# A nanobody interface with a Spirosomataceae toxin

The target was a toxin from Spirosomataceae, and the sequence used may represent a single domain of the protein.

Target sequence: MYELRVTQSAIQDITEILIYTLLEFGENQSKKYENQIDEHIRSIGINPFIGHSRIDIPKECLALPFGGHVLVYKIENSTIFILRVLNQRMDFLNLF

Starting nanobody sequence: QVQLQESGGGLVQAGGSLRLSCAASGTVNDKKTMGWYRQAPGKEREFVATIDWGGIRIYADSVKGRFTISRDNAKNTVYLQMNSLKPEDTAVYYCAVTKGGFLPLLLKHAYWGQGTQVTVSS

Residues are numbered sequentially along each chain, not by an antibody scheme. The site on the target comprised an N-terminal strand (E3 to V6) and a helical surface, with hydrophobic side chains at I11, I14, L18 and I19 and charged ones at E27, K31, E34, D38 and R42. All structures and changes in binding described here were computed, and none was checked by experiment. Each mutant was built on the current lead, initially the starting nanobody, and compared with it.

## The charged helix of the target

The edit D52→Q altered a CDR2 aspartate that formed a salt bridge with target R42. This mutant ranked far lower and was discarded. No reliable binding pose emerged for it. Glutamine can form hydrogen bonds but carries no charge, so the result suggested that pairing with the arginine helped hold the complex in place.

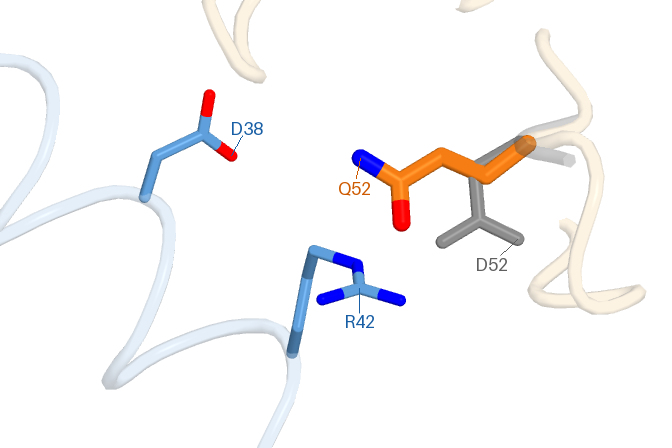
D52→Q near target D38 and R42, with the mutant laid onto the earlier pose (old side chain gray, new side chain orange, target residues blue). In every panel, a dashed line is a polar contact in that particular model; some don't hold up in repeat predictions, and the text doesn't count them.

In CDR3, P104→L replaced a proline that rested against target E34. The mutant was predicted to bind worse and was not kept. Leucine still touched E34, and binder Y59 and D61 gained backbone hydrogen bonds with target V6, while binder I56 lost contact with target L4. The contacts gave no clear explanation, although a long nonpolar side chain may have suited this charged patch poorly.

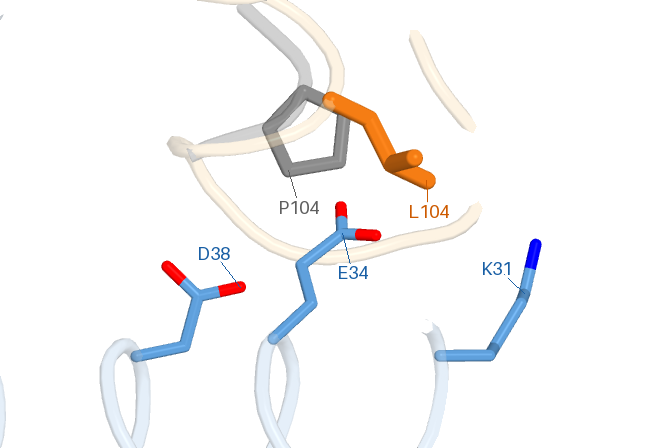
P104→L beside target K31, E34 and D38.

H109→R changed a CDR3 histidine that had no consistent contact with the target. It came out ahead in the prediction and became the current lead. The arginine formed a salt bridge with target E34, while binder P104 eased away from that residue. Its length and positive charge probably let it reach a glutamate that histidine had left unused, outweighing any repulsion from nearby target K31.

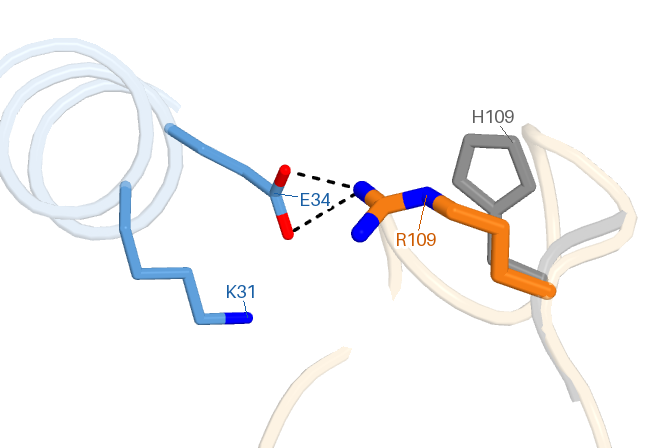
H109→R with target K31 and E34.

Binder P104, which now only grazed target K31, E34 and D38, was the site of P104→V. The ranking was essentially unchanged, and the proline stayed. The valine backbone formed a hydrogen bond with target E34, and binder Y59 and D61 again bonded to the backbone of target V6. Replacing proline frees a backbone NH, but the added bonds brought no evident benefit.

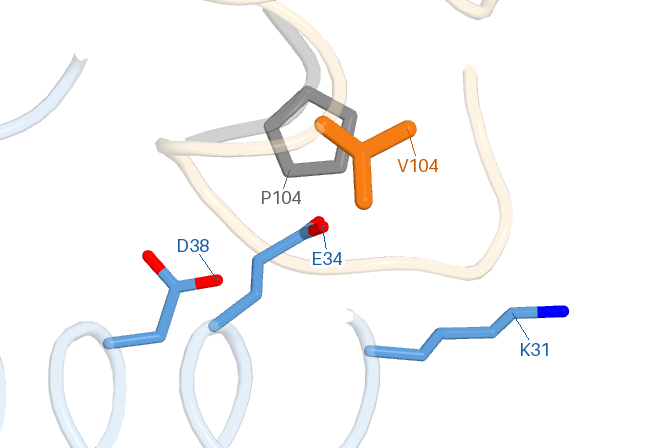
P104→V beside target K31, E34 and D38.

D52→Y + L106→D combined edits to the aspartate paired with target R42 and to a CDR3 leucine that lightly brushed target V6. The mutant was far inferior by the score and was dropped. It could not be placed on the target with confidence. Loss of the salt bridge may have sufficed, as with glutamine, but a new charge near a hydrophobic surface could also have contributed.

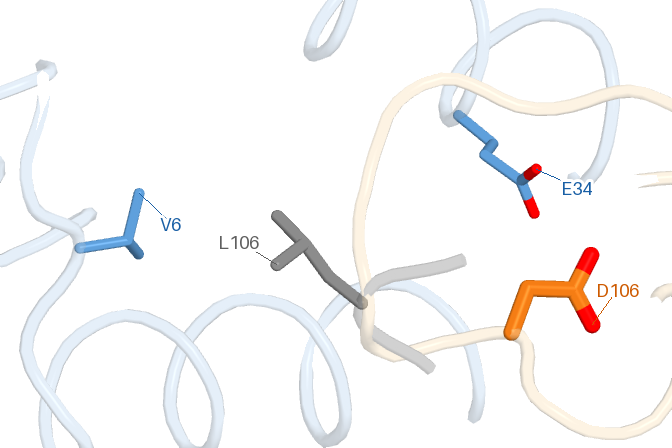
L106→D near target V6 and E34, with the mutant laid onto the earlier pose.

## CDR2 and CDR3 across the strand and helices

I56→F + F102→L changed a residue in each loop. Binder I56 lay against target M1, L4 and R42, and the backbone of binder F102 was hydrogen-bonded to target D38. The pair was predicted to bind far better, and this mutant became the current lead, retaining R109.

The pose shifted. F56 kept the isoleucine's partners and also reached target G45, whose lack of a side chain may have left room for a ring. L102 kept the backbone bond and nestled against target D38 and R42. Elsewhere, binder F47 met target I11, and binder Y59 and D61 bonded to the backbone of target V6. Binder W53 left target R42, R57 lost its backbone bond to target L4, and I58 drew away from target V6. A better overall fit was the likely cause, but neither edit was tested alone.

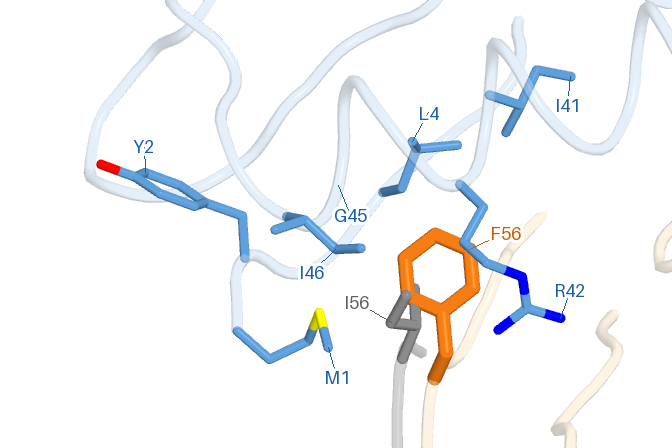
I56→F among target M1, L4, R42, G45 and neighboring residues.

In the shifted pose binder D52 still paired with target R42, and it was next changed by D52→L. The edit was expected to hurt greatly and was rejected. Leucine scarcely touched the arginine, and binder F56 and L102 lost their contacts with it too. Leucine resembles aspartate in shape but lacks its charge, so the salt bridge had probably held R42 where the neighboring side chains could lie against it.

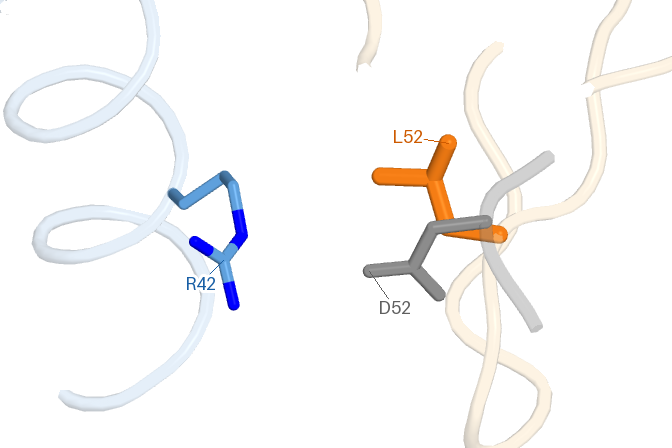
D52→L facing target R42.

L106→V shortened a CDR3 side chain that now sat against target L18 and I19. This mutant ranked lower, so leucine was retained. Valine still met L18 but no longer reached I19. The extra length of leucine was apparently needed to cover this hydrophobic stretch of helix.

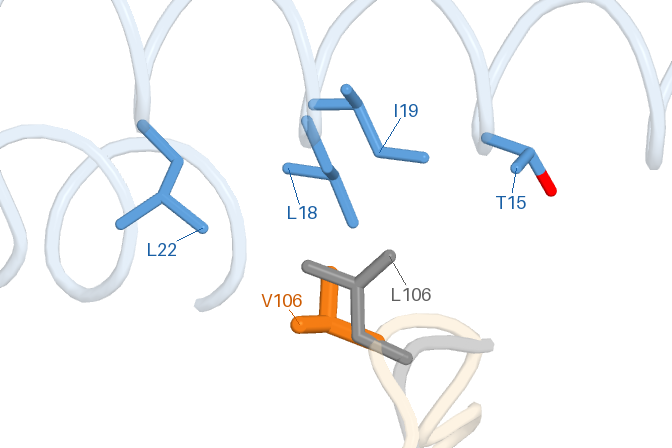
L106→V opposite target T15, L18, I19 and L22.

I58→F enlarged a CDR2 side chain in contact with target L4. It came out far behind in the prediction and was set aside. The ring touched both L4 and target I41, so a shortage of contacts was not the explanation. Binder Y59, next door, paired with the target's strand through its backbone, and the added bulk may have strained that close approach.

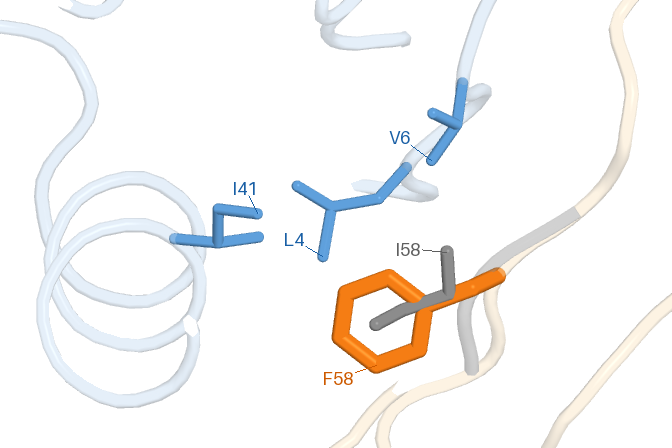
I58→F among target L4, V6 and I41.

## The CDR1 loop

D30→G + K32→N removed charges from binder positions that made no lasting contact with the target. The mutant ranked level with the current lead and was not adopted. Neither new residue engaged the target, although binder L102 picked up a contact with target I41. These positions probably lay too far from the interface to matter much.

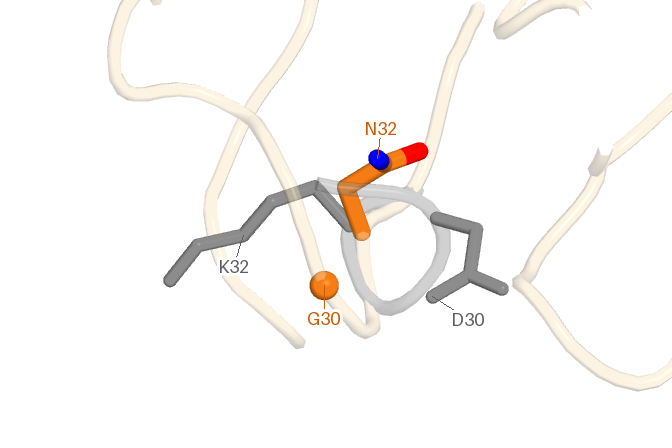
D30→G + K32→N, with the old binder laid onto the new pose and no target residue close enough to draw.

V28→T introduced a hydroxyl at another CDR1 position without a steady partner on the target. The prediction hardly moved, and valine was kept. Threonine likewise stayed clear of the target, consistent with a change of polarity that the interface did not sense.

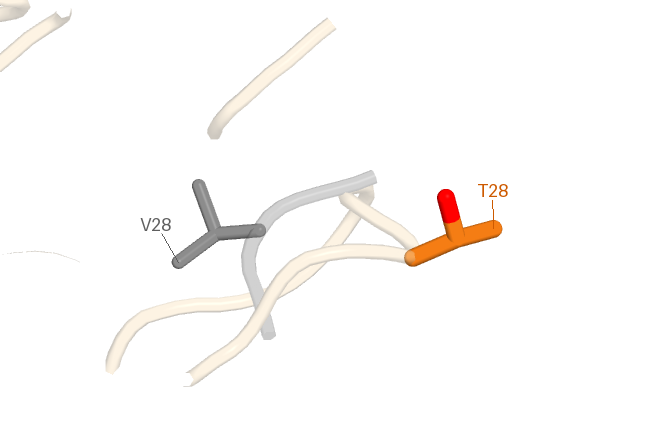
V28→T, with the old binder laid onto the new pose and no target residue close enough to draw.

## CDR3 and the CDR2 strand

L105→I + R109→H edited both the hydrophobic and the charged part of CDR3. Binder L105 contacted target I11 and I14. In the current lead, binder R109 formed salt bridges with target E27 and E34, hydrogen-bonded to S30 and lay along K31 and E34. The mutant was predicted to bind far worse and was discarded.

Isoleucine kept target I11 but exchanged I14 for T15. Histidine touched target K31 and hydrogen-bonded to E34, but the salt bridges and the bond to S30 were gone. Their loss was a plausible cause, given the earlier gain from arginine, though the share due to L105→I remained unknown.

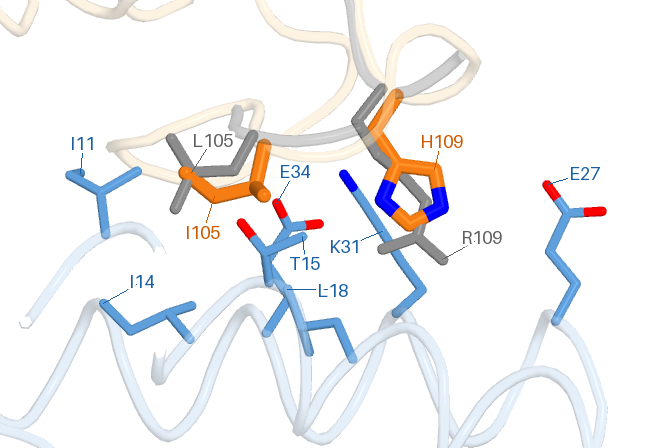
L105→I + R109→H with target I11, I14, T15, E27, K31 and E34.

I58→Y + L106→V altered the binder's contacts with target L4 and with target L18 and I19, respectively. This combination was far inferior by the score and was not carried forward. The model found no dependable pose. L106→V alone had carried a smaller penalty, so tyrosine probably added to the damage, in keeping with the poor showing of phenylalanine at position 58.

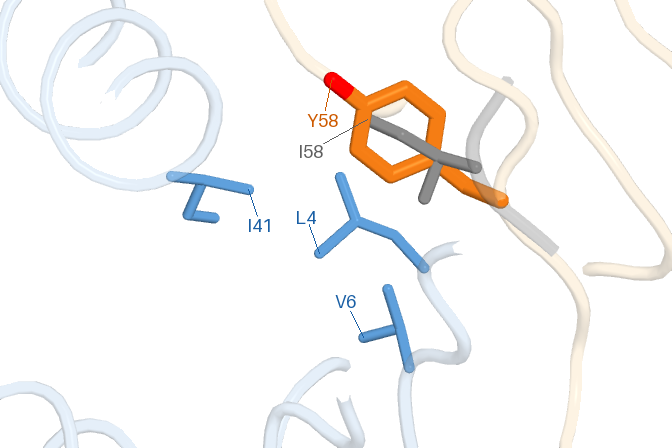
I58→Y near target L4, V6 and I41.

W53→R + G101→T replaced a CDR2 tryptophan that no longer held a steady target contact and a CDR3 glycine that skimmed target N35 and D38. The mutant came out about even, leaving the current lead in place. R53 found no partner, whereas T101 hydrogen-bonded to target K31 and E34, and binder F47 and I58 gained contact with target V6. Exposed hydrogen bonds compete with water, which may explain why the additions yielded no net gain.

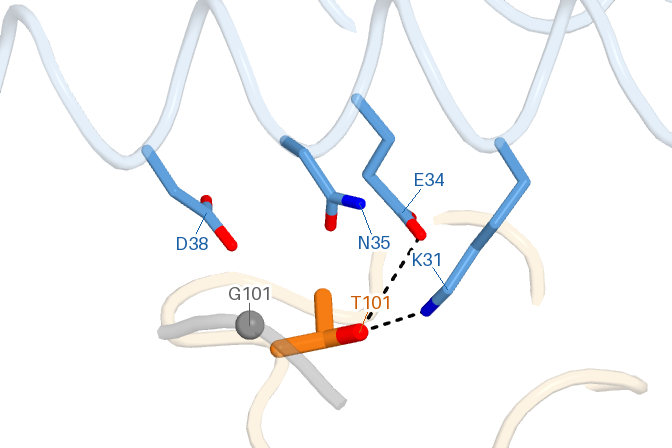
G101→T beside target K31, E34, N35 and D38.

In L102→Y + K108→S, the binder's leucine had lain against target D38 and R42, with a backbone bond to D38, and its lysine had touched target L22. No appreciable change in binding was predicted, and neither edit was kept. Tyrosine preserved the leucine's contacts and added a hydrogen bond to target E39, while serine left L22 and only just reached target E27. Either both changes were tolerated or a gain offset a loss.

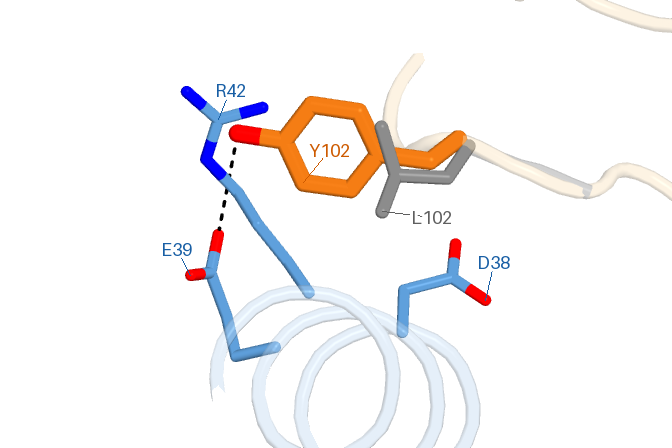
L102→Y with target D38, E39 and R42.

D30→G was also tested by itself, again removing a CDR1 aspartate with no stable target contact. It ranked about the same as the current lead and was not retained. Glycine made no contact either, supporting the view that this position lay outside the interface.

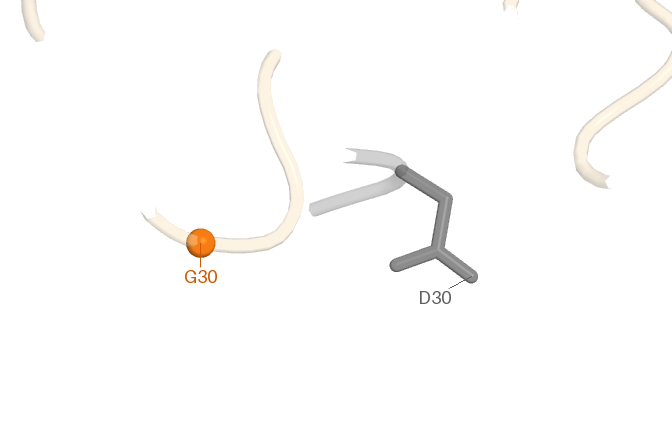
D30→G, with the old binder laid onto the new pose and no target residue close enough to draw.

L103→I changed the branching of a CDR3 residue that made only glancing contact with target I14, E34 and D38. The edit was expected neither to help nor to hurt, and leucine stayed. Isoleucine sat just as loosely, near target V6, E34 and D38. Without a snug fit, the exact shape of the side chain presumably mattered little.

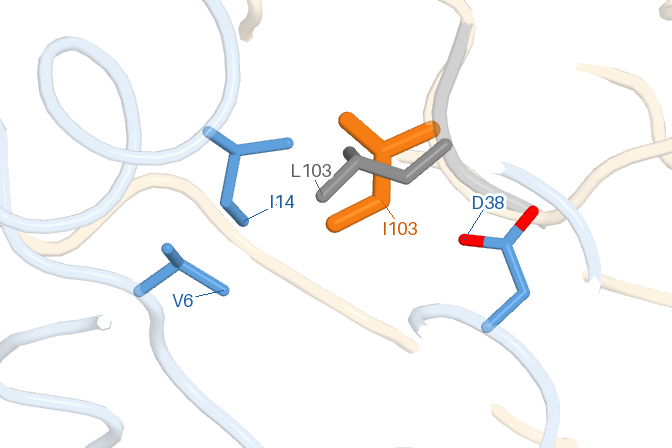
L103→I near target V6, I14 and D38.

L106→A + R109→F replaced the binder leucine covering target L18 and I19 and the arginine bridging target E27 and E34. The mutant ranked far lower and was rejected. Neither new residue kept a steady hold on the target, although binder I58 regained contact with target V6. Alanine was probably too short for the hydrophobic patch, and phenylalanine had no charge to offer the glutamates, but their separate costs could not be resolved.

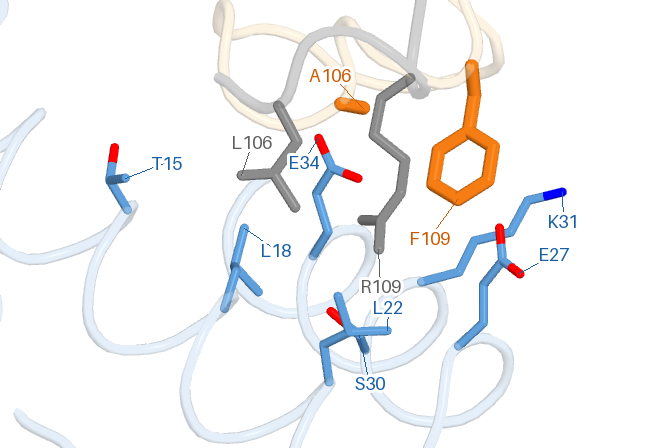
L106→A + R109→F with target L18, L22, E27, K31 and E34.

## The whole interface

The best design carried H109→R + I56→F + F102→L. It was predicted to bind far better than the starting nanobody, and its interface was modelled with confidence.

Final nanobody sequence: QVQLQESGGGLVQAGGSLRLSCAASGTVNDKKTMGWYRQAPGKEREFVATIDWGGFRIYADSVKGRFTISRDNAKNTVYLQMNSLKPEDTAVYYCAVTKGGLLPLLLKRAYWGQGTQVTVSS

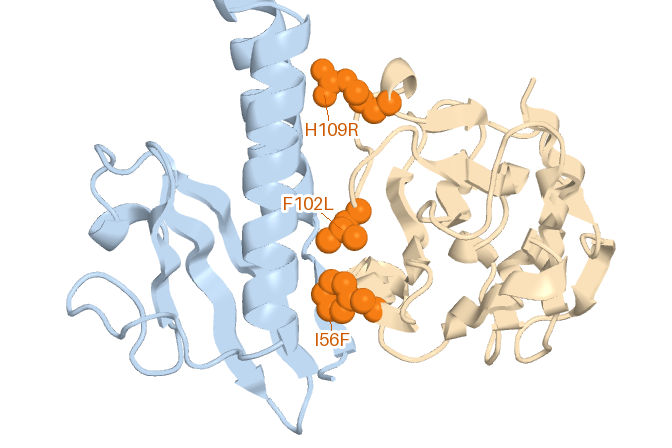
The final complex, with the target in pale blue, the binder in pale orange and the side chains that differ from the start as orange spheres.

The predictions favored complementary charges along the target's charged surface: aspartate at binder position 52 for target R42, and arginine at 109 for target E27 and E34. Around R42, they favored phenylalanine at binder position 56 together with leucine at 102, a benefit shown only for the pair. The target's strand was held by the backbones of binder Y59 and D61, with a compact isoleucine at 58 against target L4. On the hydrophobic helix, binder F47 and L105 covered target I11, and position 106 did best with a leucine long enough to span target L18 and I19.

The predictions argued against removing the charge at binder position 52 or 109, placing an aromatic ring at 58, shortening 106 or putting leucine at 104. The CDR1 edits and the added hydrogen bonds at the edge of the site brought no predicted advantage.